The starting design was a nanobody that sat against a helix and the adjoining loop of the cellulose biosynthesis protein BcsQ from Borreliella, touching it with all three CDRs. Every structure and binding outcome here came from prediction, and none was measured.

Target sequence: MLVGKSTSVIILATLLSKNNKVLLIDMDTQASVTSYFYKTLIENEFDLLGKNIYEVLKGNQLINDVIINADNNFDLLPSYLSLHTFSEEPLSYKEHRLKNSFKYLKFKYDYIILDTNPHLDSTLSNALVVSKHVIVPMIAEKWTIESLQLLEFFTDKLKLKPKVFLFVTKFLKK

Starting nanobody, numbered sequentially rather than by an antibody scheme: DVQLQASGGGSVQAGGSLRLSCVASQNISILQYLGWYRQVPGSQRERVALIFITFIIYAGSVEGRFTISRDNAKNSIYLQMNNLKPEDSAVYYCRASNSDKYWGQGTQVTVSS

In silico complex, binder last:
């Protein structure tokens, strides 16, 4: 069995939601977390193309209008492929758009969990600006260490000091 | 605003096949829900098959026998119906939606024993 980063994020969010109000934000262009919930999206006739994290960051949608309830205490802010274009757009205050959107959340979440890809771009900057803790799933490879060095350089450039936690995942390679 | 024209219905003996077609007046590549529904008199319209983005779902009664597909170049949605049963007799409707819902005119499918 192969366990990926998005599976770990979904498991974590589900466990926390038992006793806490949880928001899971899919900030990945592959939309792996969102794809996991496709049946919930169908059941609600959700407008995924018009209501996703990209539309929030671009300013086309209010954050509360994009959030969908996935389970009792578990809300989802979905992603779509359009997120790929966000880093190329000439927008003001680009790295702080998620932070500014958080001011309007109608619920106080005990945990807000962001699933990100490892690309050092404006999408990741938005996630870092709002994050107190950064959890990095590791495999035992030199590339992962180099990615942490790049993350530290990028957070220093943004003048951020998040707490970084390394988490080793078990893989069955084929 | 989206006009849908369904065709391909008809009469067939049990075990036979039919292919339904639905032509849209606008580019279907921007529509996130594309589906086929059916209705018998006195019943509610039921979902038969749906394309949501890249995901496809079927009603349990037709899974393995029916195949939904799309051709973006022809702005068309298809339903290939194989191994037809008398229980499949109904008026079939295509549907497309994003925020608004658009329905095609029905096409009658009649399966005789």
């Amino acid at each position: 069995m192969l366990v990926g980063k998005s599976t770990s994020v979904i498991i974590l969010a589900t466990l926390l939601s038992k006793n806490n109000k949880v928001l899971l934000i899919d900030m990945d262009t592959q939309a792996s977390v969102t794809s996991y919930f496709y049946k919930t999206l169908i059941e609600n006739e959700f407008d995924l193309l018009g209501k996703n994290i990209y539309e929030v960051l671009k300013g086309n949608q209010l954050i509360n209008d994009v959030i969908i309830n996935a389970d009792n205490n578990f809300d989802l802010l979905p992603s779509y492929l359009s997120l790929h274009t966000f880093s190329e757009e000439p927008l003001s205050y680009k790295e702080h758009r998620l932070k500014n959107s958080f001011k309007y959340l109608k619920f106080k979440y005990d945990y807000i969990i962001l699933d990100t890809n490892p690309h050092l771009d404006s999408t990741l900057s938005n996630a870092l600006v709002v994050s107190k803790h950064v959890i990095v799933p590791m495999i035992a490879e030199k590339w992962t260490i180099e990615s942490l060095q790049l993350l530290e350089f990028f957070t220093d450039k943004l003048k951020l000091k998040p707490k970084v936690f390394l988490f080793v995942t078990k893989f069955l390679k084929k | 605003d989206v006009q849908l024209q369904a065709s391909g219905g008809g009469s067939v003996q049990a075990g036979g096949s039919l292919r339904l077609s639905c032509v849209a007046s606008q580019n279907i590549s921007i529509l996130q829900y594309l589906g086929w529904y059916r209705q018998v008199p006195g019943s509610q319209r039921e979902r038969v098959a749906l394309i949501f983005i890249t995901f496809i779902i079927y009603a349990g009664s037709v899974e393995g026998r029916f195949t939904i597909s799309r051709d973006n170049a022809k702005n068309s949605i298809y339903l290939q119906m194989n191994n037809l049963k008398p229980e499949d007799s109904a008026v079939y409707y295509c549907r497309a939606s994003n925020s608004d819902k658009y329905w095609g005119q029905g096409t009658q499918v009649t399966v005789s024993s």

CDR2 supplied most of the hydrophobic contact. Binder F52 lay against target L41, I42 and L48, while binder L50 and I57 also met I42. Binder F55 rested on target S35 and Y38, and binder I53 on target Y80. In CDR1, Q32 hydrogen-bonded to target D47 and the backbone of L48 and L49, and Y33 to the backbone of L41 and F46. From CDR3, R95 and K101 formed salt bridges with target E45.

Y33→G yielded a binder predicted to grip the target far less firmly than the starting design. Besides its hydrogen bonds, the tyrosine had packed against target I42, E45 and F46. Glycine offers none of this, and the complex could no longer be modelled reliably.

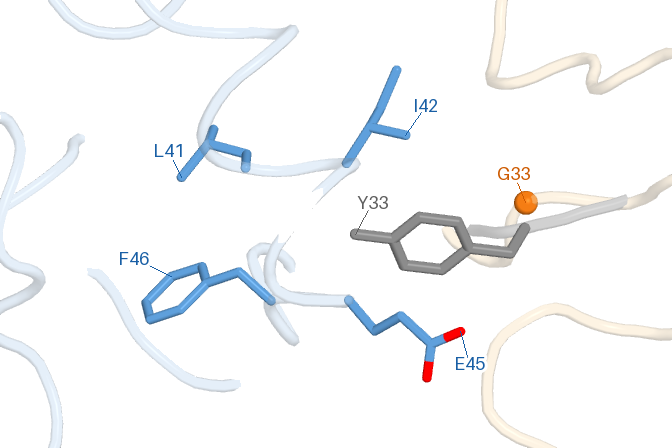
Y33→G laid onto the earlier pose near target L41, I42, E45 and F46, with the old side chain gray, the new residue orange and the target blue. Dashes in these pictures mark polar contacts in a single prediction; the text goes by what most predictions agree on, which may be fewer bonds.

With Y33→R, the target was expected to be held much more weakly. No trustworthy pose emerged. Arginine might in principle have paired with target E45, but a flexible, charged chain was presumably a poor substitute for a flat ring.

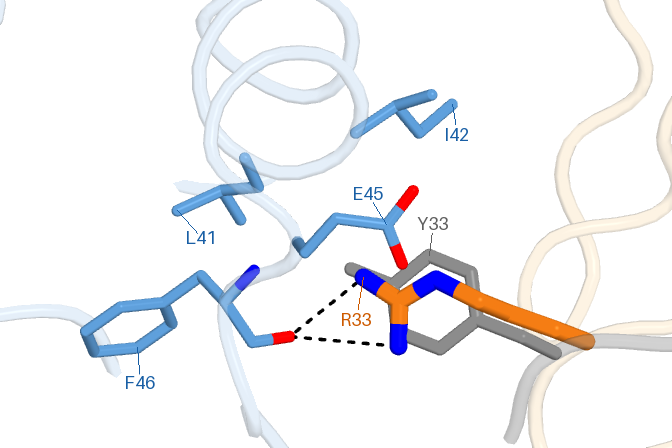
Y33→R beside target L41, I42, E45 and F46.

Once Y33→F was in the sequence, predicted affinity was far lower, again without a dependable pose. Phenylalanine lacks only the hydroxyl, which suggested that the tyrosine's hydrogen bonding to the target backbone mattered.

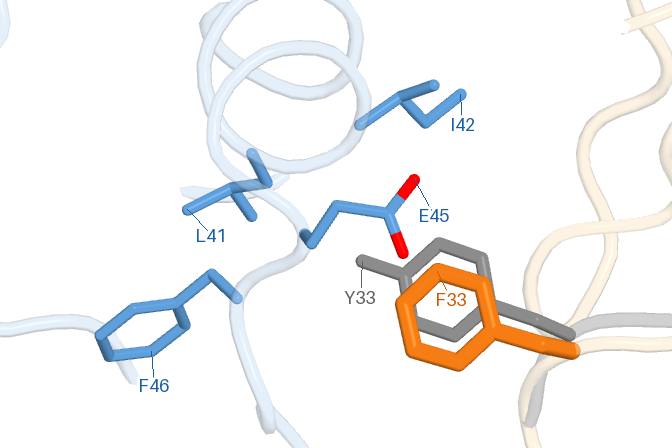
Y33→F beside target L41, I42, E45 and F46.

Predicted binding under I53→V + I57→V + S99→K was improved, and this design became the running best. Binder V53 eased away from target Y80, only grazing it along with L48 and L49. Binder V57 kept the contact with target I42 and added Y38. Binder S99 had brushed target D47, whereas K99 found no consistent partner, though its charge may have suited that acidic loop. Because the substitutions arrived together, none could be credited alone.

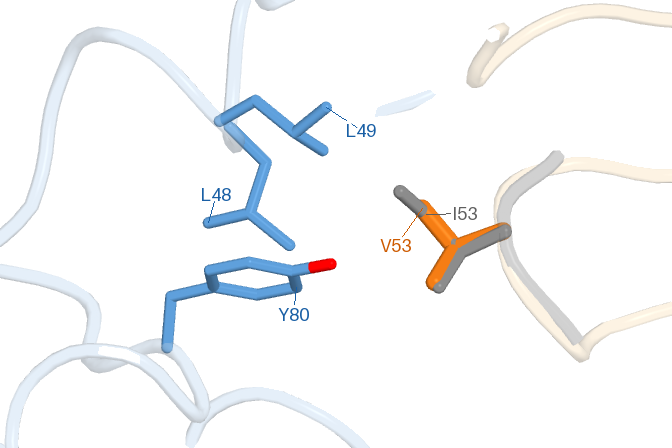
I53→V with target L48, L49 and Y80.

The Q32→A + Y33→G + F52→Y design had much lower computed affinity than the running best and could not be placed with confidence. It removed both CDR1 side chains that hydrogen-bonded to the target loop, and added a hydroxyl where binder F52 had met target L41, I42 and L48. Y33→G had already been damaging alone, so little could be inferred about the other two.

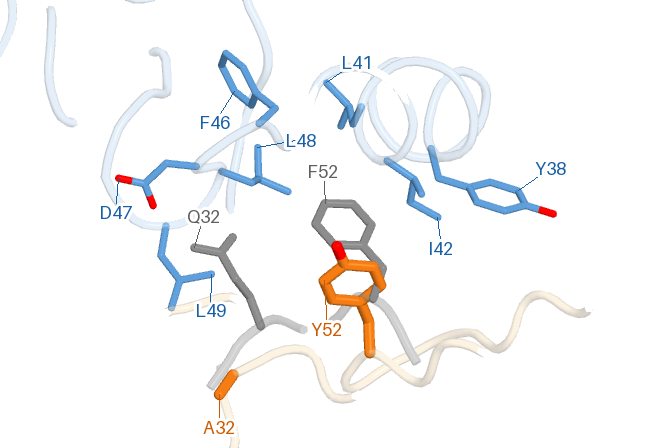
F52→Y and Q32→A laid onto the earlier pose, with target Y38, L41, I42 and F46 through L49.

F55→Y + V57→I + D100→N gave a binder modelled to grip less firmly than the running best. Binder residue 55 still lay on target S35 and Y38, residue 57 still met Y38 and I42, and residue 100 had no lasting contact in either form. The contacts did not explain the loss.

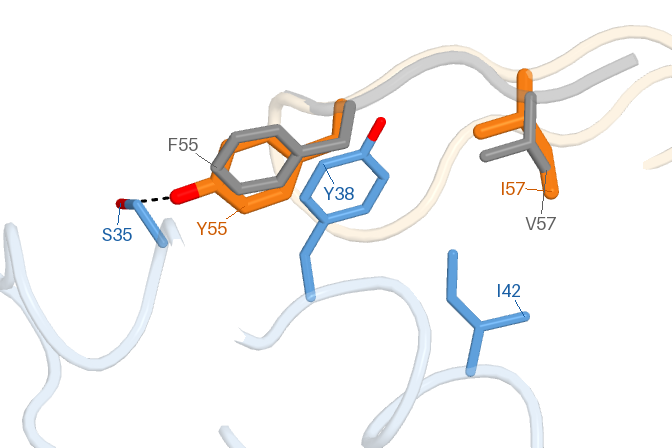
F55→Y and V57→I against target S35, Y38 and I42.

With V57→F, the target was predicted to be held about as tightly, and valine stayed. The ring kept target I42 but gave up Y38, while binder framework residue R47 gained packing on I42 and a salt bridge to target E45. These changes may have offset each other.

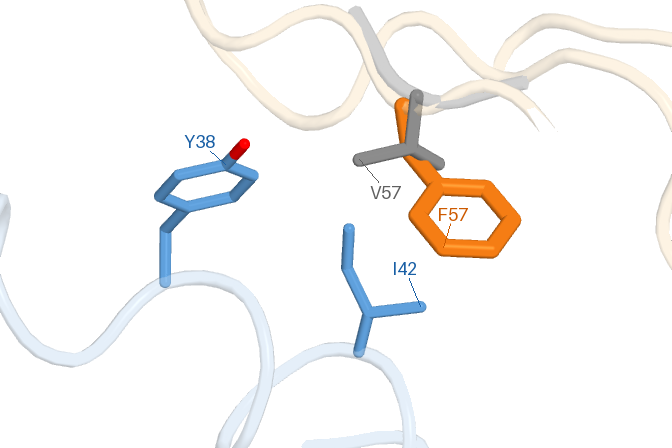
V57→F with target Y38 and I42.

After F52→L, computed affinity was far lower. Leucine still reached target L41 and I42 and picked up Y38, but it lost L48, and binder F55 came off target S35. New hydrogen bonds from binder Y33 and Y37 did not compensate. The aromatic ring seemed to be needed to span from the target helix to L48 in the loop.

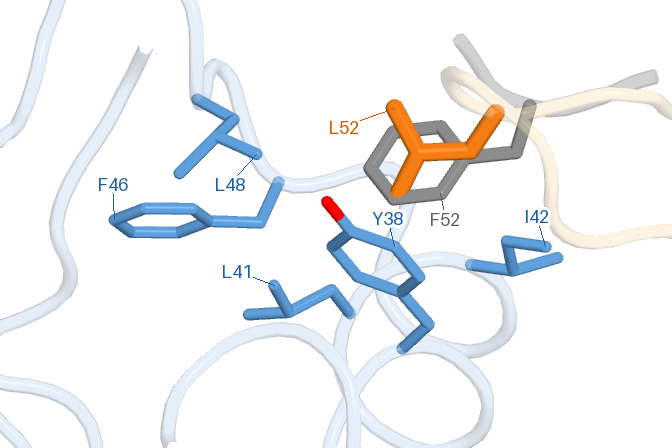
F52→L among target Y38, L41, I42, F46 and L48.

Modelled binding under Y33→S was severely impaired. In the running best, the tyrosine lay against target E45 and hydrogen-bonded to the F46 backbone. Serine made no stable contact, probably because its hydroxyl could not reach that far. Binder Q32 also traded its bond to target D47 for one to the F46 backbone, and binder V57 lost target I42.

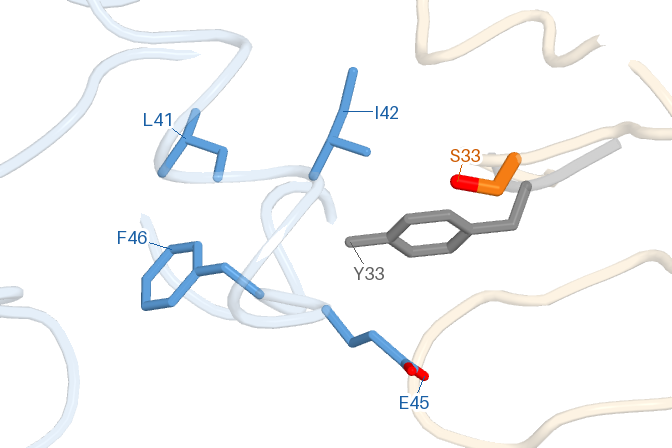
Y33→S beside target L41, I42, E45 and F46.

Y33→F, made this time in the running best, showed lower predicted affinity. The ring stayed on target E45 and binder K99 gained contact with target D47, but the bond to the F46 backbone was gone. The loss was smaller than with serine, suggesting that the ring and its hydroxyl each contributed.

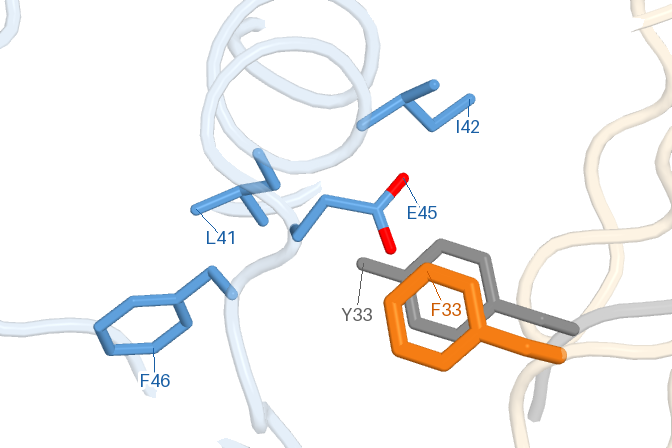
Y33→F with target L41, I42, E45 and F46.

I30→L produced a binder expected to grip about as firmly as the running best, and it was not carried forward. Both side chains only skimmed target L49 from the edge of the interface.

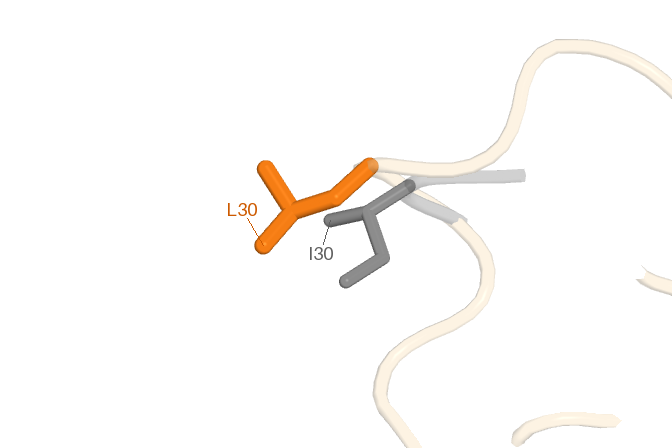
I30→L, with no target residue near enough to draw.

With I30→V, the modelled hold on the target was about equally tight, and isoleucine remained. The shorter chain made the same glancing contact with target L49, so this CDR1 position appeared indifferent among these aliphatic residues.

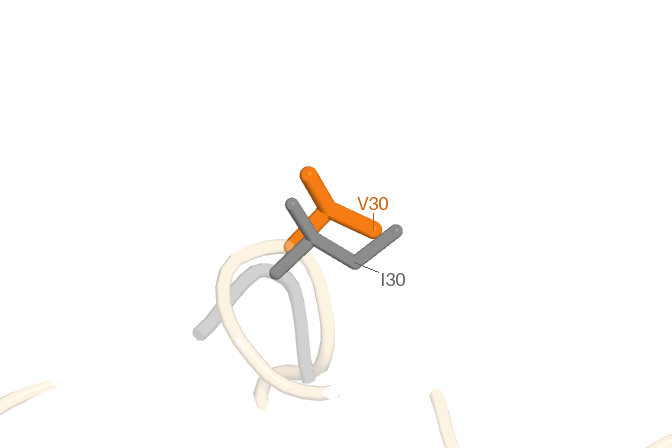
I30→V, with no target residue near enough to draw.

Once L50→F was introduced, predicted affinity fell sharply. The binder's leucine had rested against target I42. A larger, rigid ring may not have fitted there, although without a reliable pose that remained a guess.

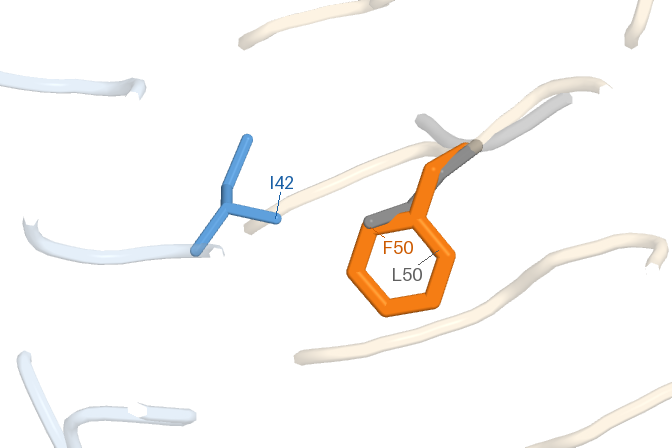
L50→F next to target I42.

Computed binding under F55→W was improved, making this the running best. The indole kept the contacts with target S35 and Y38 and extended to L48, which binder F52 and Q32 also touched. As the only substitution, it accounted for the gain, plausibly by covering more of the hydrophobic surface between helix and loop.

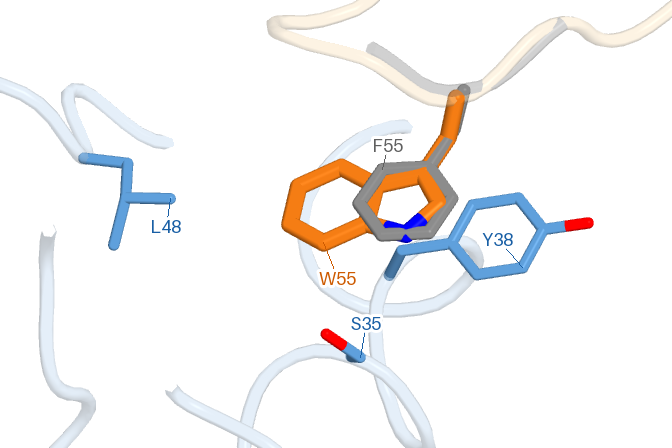
F55→W against target S35, Y38 and L48.

The F52→I design had far lower predicted affinity than the new running best. Isoleucine lost target L41, I42 and L48 and packed only against Y38. Its neighbours shifted too, with binder W55 exchanging target Y38 for A31 and binder V57 leaving target I42. As with leucine, hydrophobicity alone apparently could not replace the ring's shape and reach.

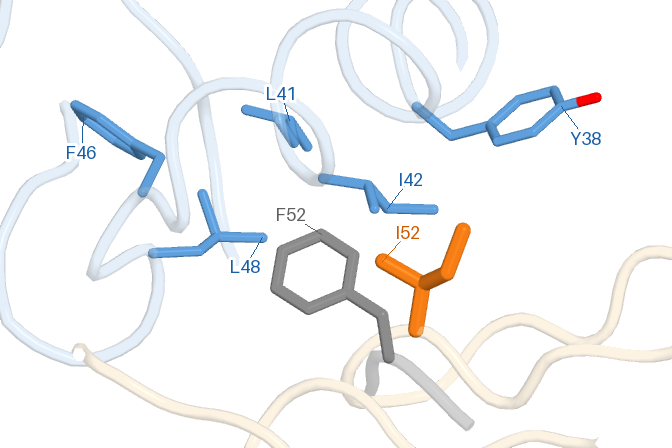
F52→I among target Y38, L41, I42, F46 and L48.

I56→V yielded a binder predicted to grip less firmly, and it was not kept. The isoleucine had only brushed target Y38, the valine brushed Y38 and I42, and binder Y33 gained packing on I42. Nothing in these contacts accounted for the decline.

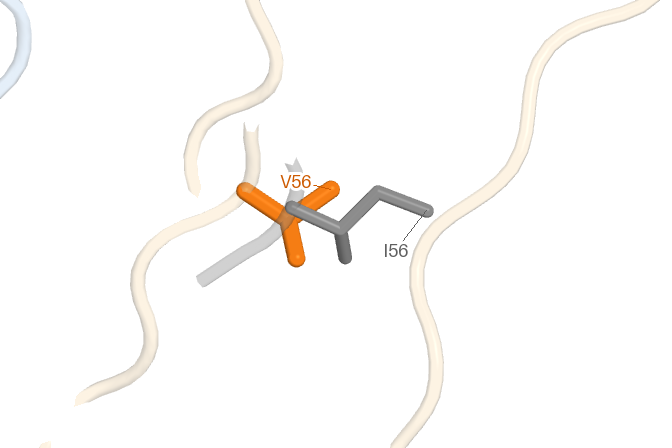
I56→V, with no target residue near enough to draw.

The best design overall carried I53→V + F55→W + I57→V + S99→K. It was predicted to bind better than the start, with an interface modelled at moderate confidence.

Final sequence: DVQLQASGGGSVQAGGSLRLSCVASQNISILQYLGWYRQVPGSQRERVALIFVTWIVYAGSVEGRFTISRDNAKNSIYLQMNNLKPEDSAVYYCRASNKDKYWGQGTQVTVSS

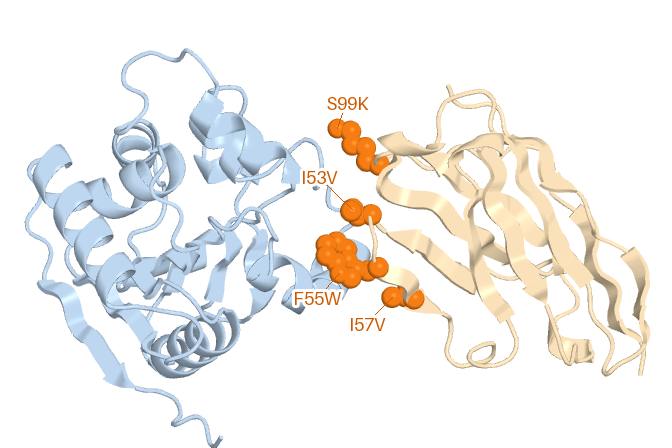
The whole final complex, with the target pale blue, the binder pale orange and the side chains that differ from the start as orange spheres.

Taken together, the predictions favored a binder that covered target Y38, L41, I42 and L48 with a closely fitted hydrophobic CDR2. That meant phenylalanine at binder position 52, tryptophan at 55 and leucine at 50, with isoleucine preferred to valine at 56. Valines at 53 and 57 and lysine at 99 were supported only as a group, and in the final model they lay against target Y80, I42 and D47 respectively.

Along the target loop, the predictions favored tyrosine at binder position 33, with its ring on E45 and its hydroxyl bonded to the F46 backbone. The final model also kept the hydrogen bonds of binder Q32, and had salt bridges from binder R95 and K101 to target E45 and from binder R47 to target E43, though none of these residues was tested alone. Position 30 tolerated similar aliphatic chains, and 57 tolerated phenylalanine. The substitutions most clearly disfavored were replacing Y33, putting an aliphatic chain at 52 and enlarging L50 to phenylalanine.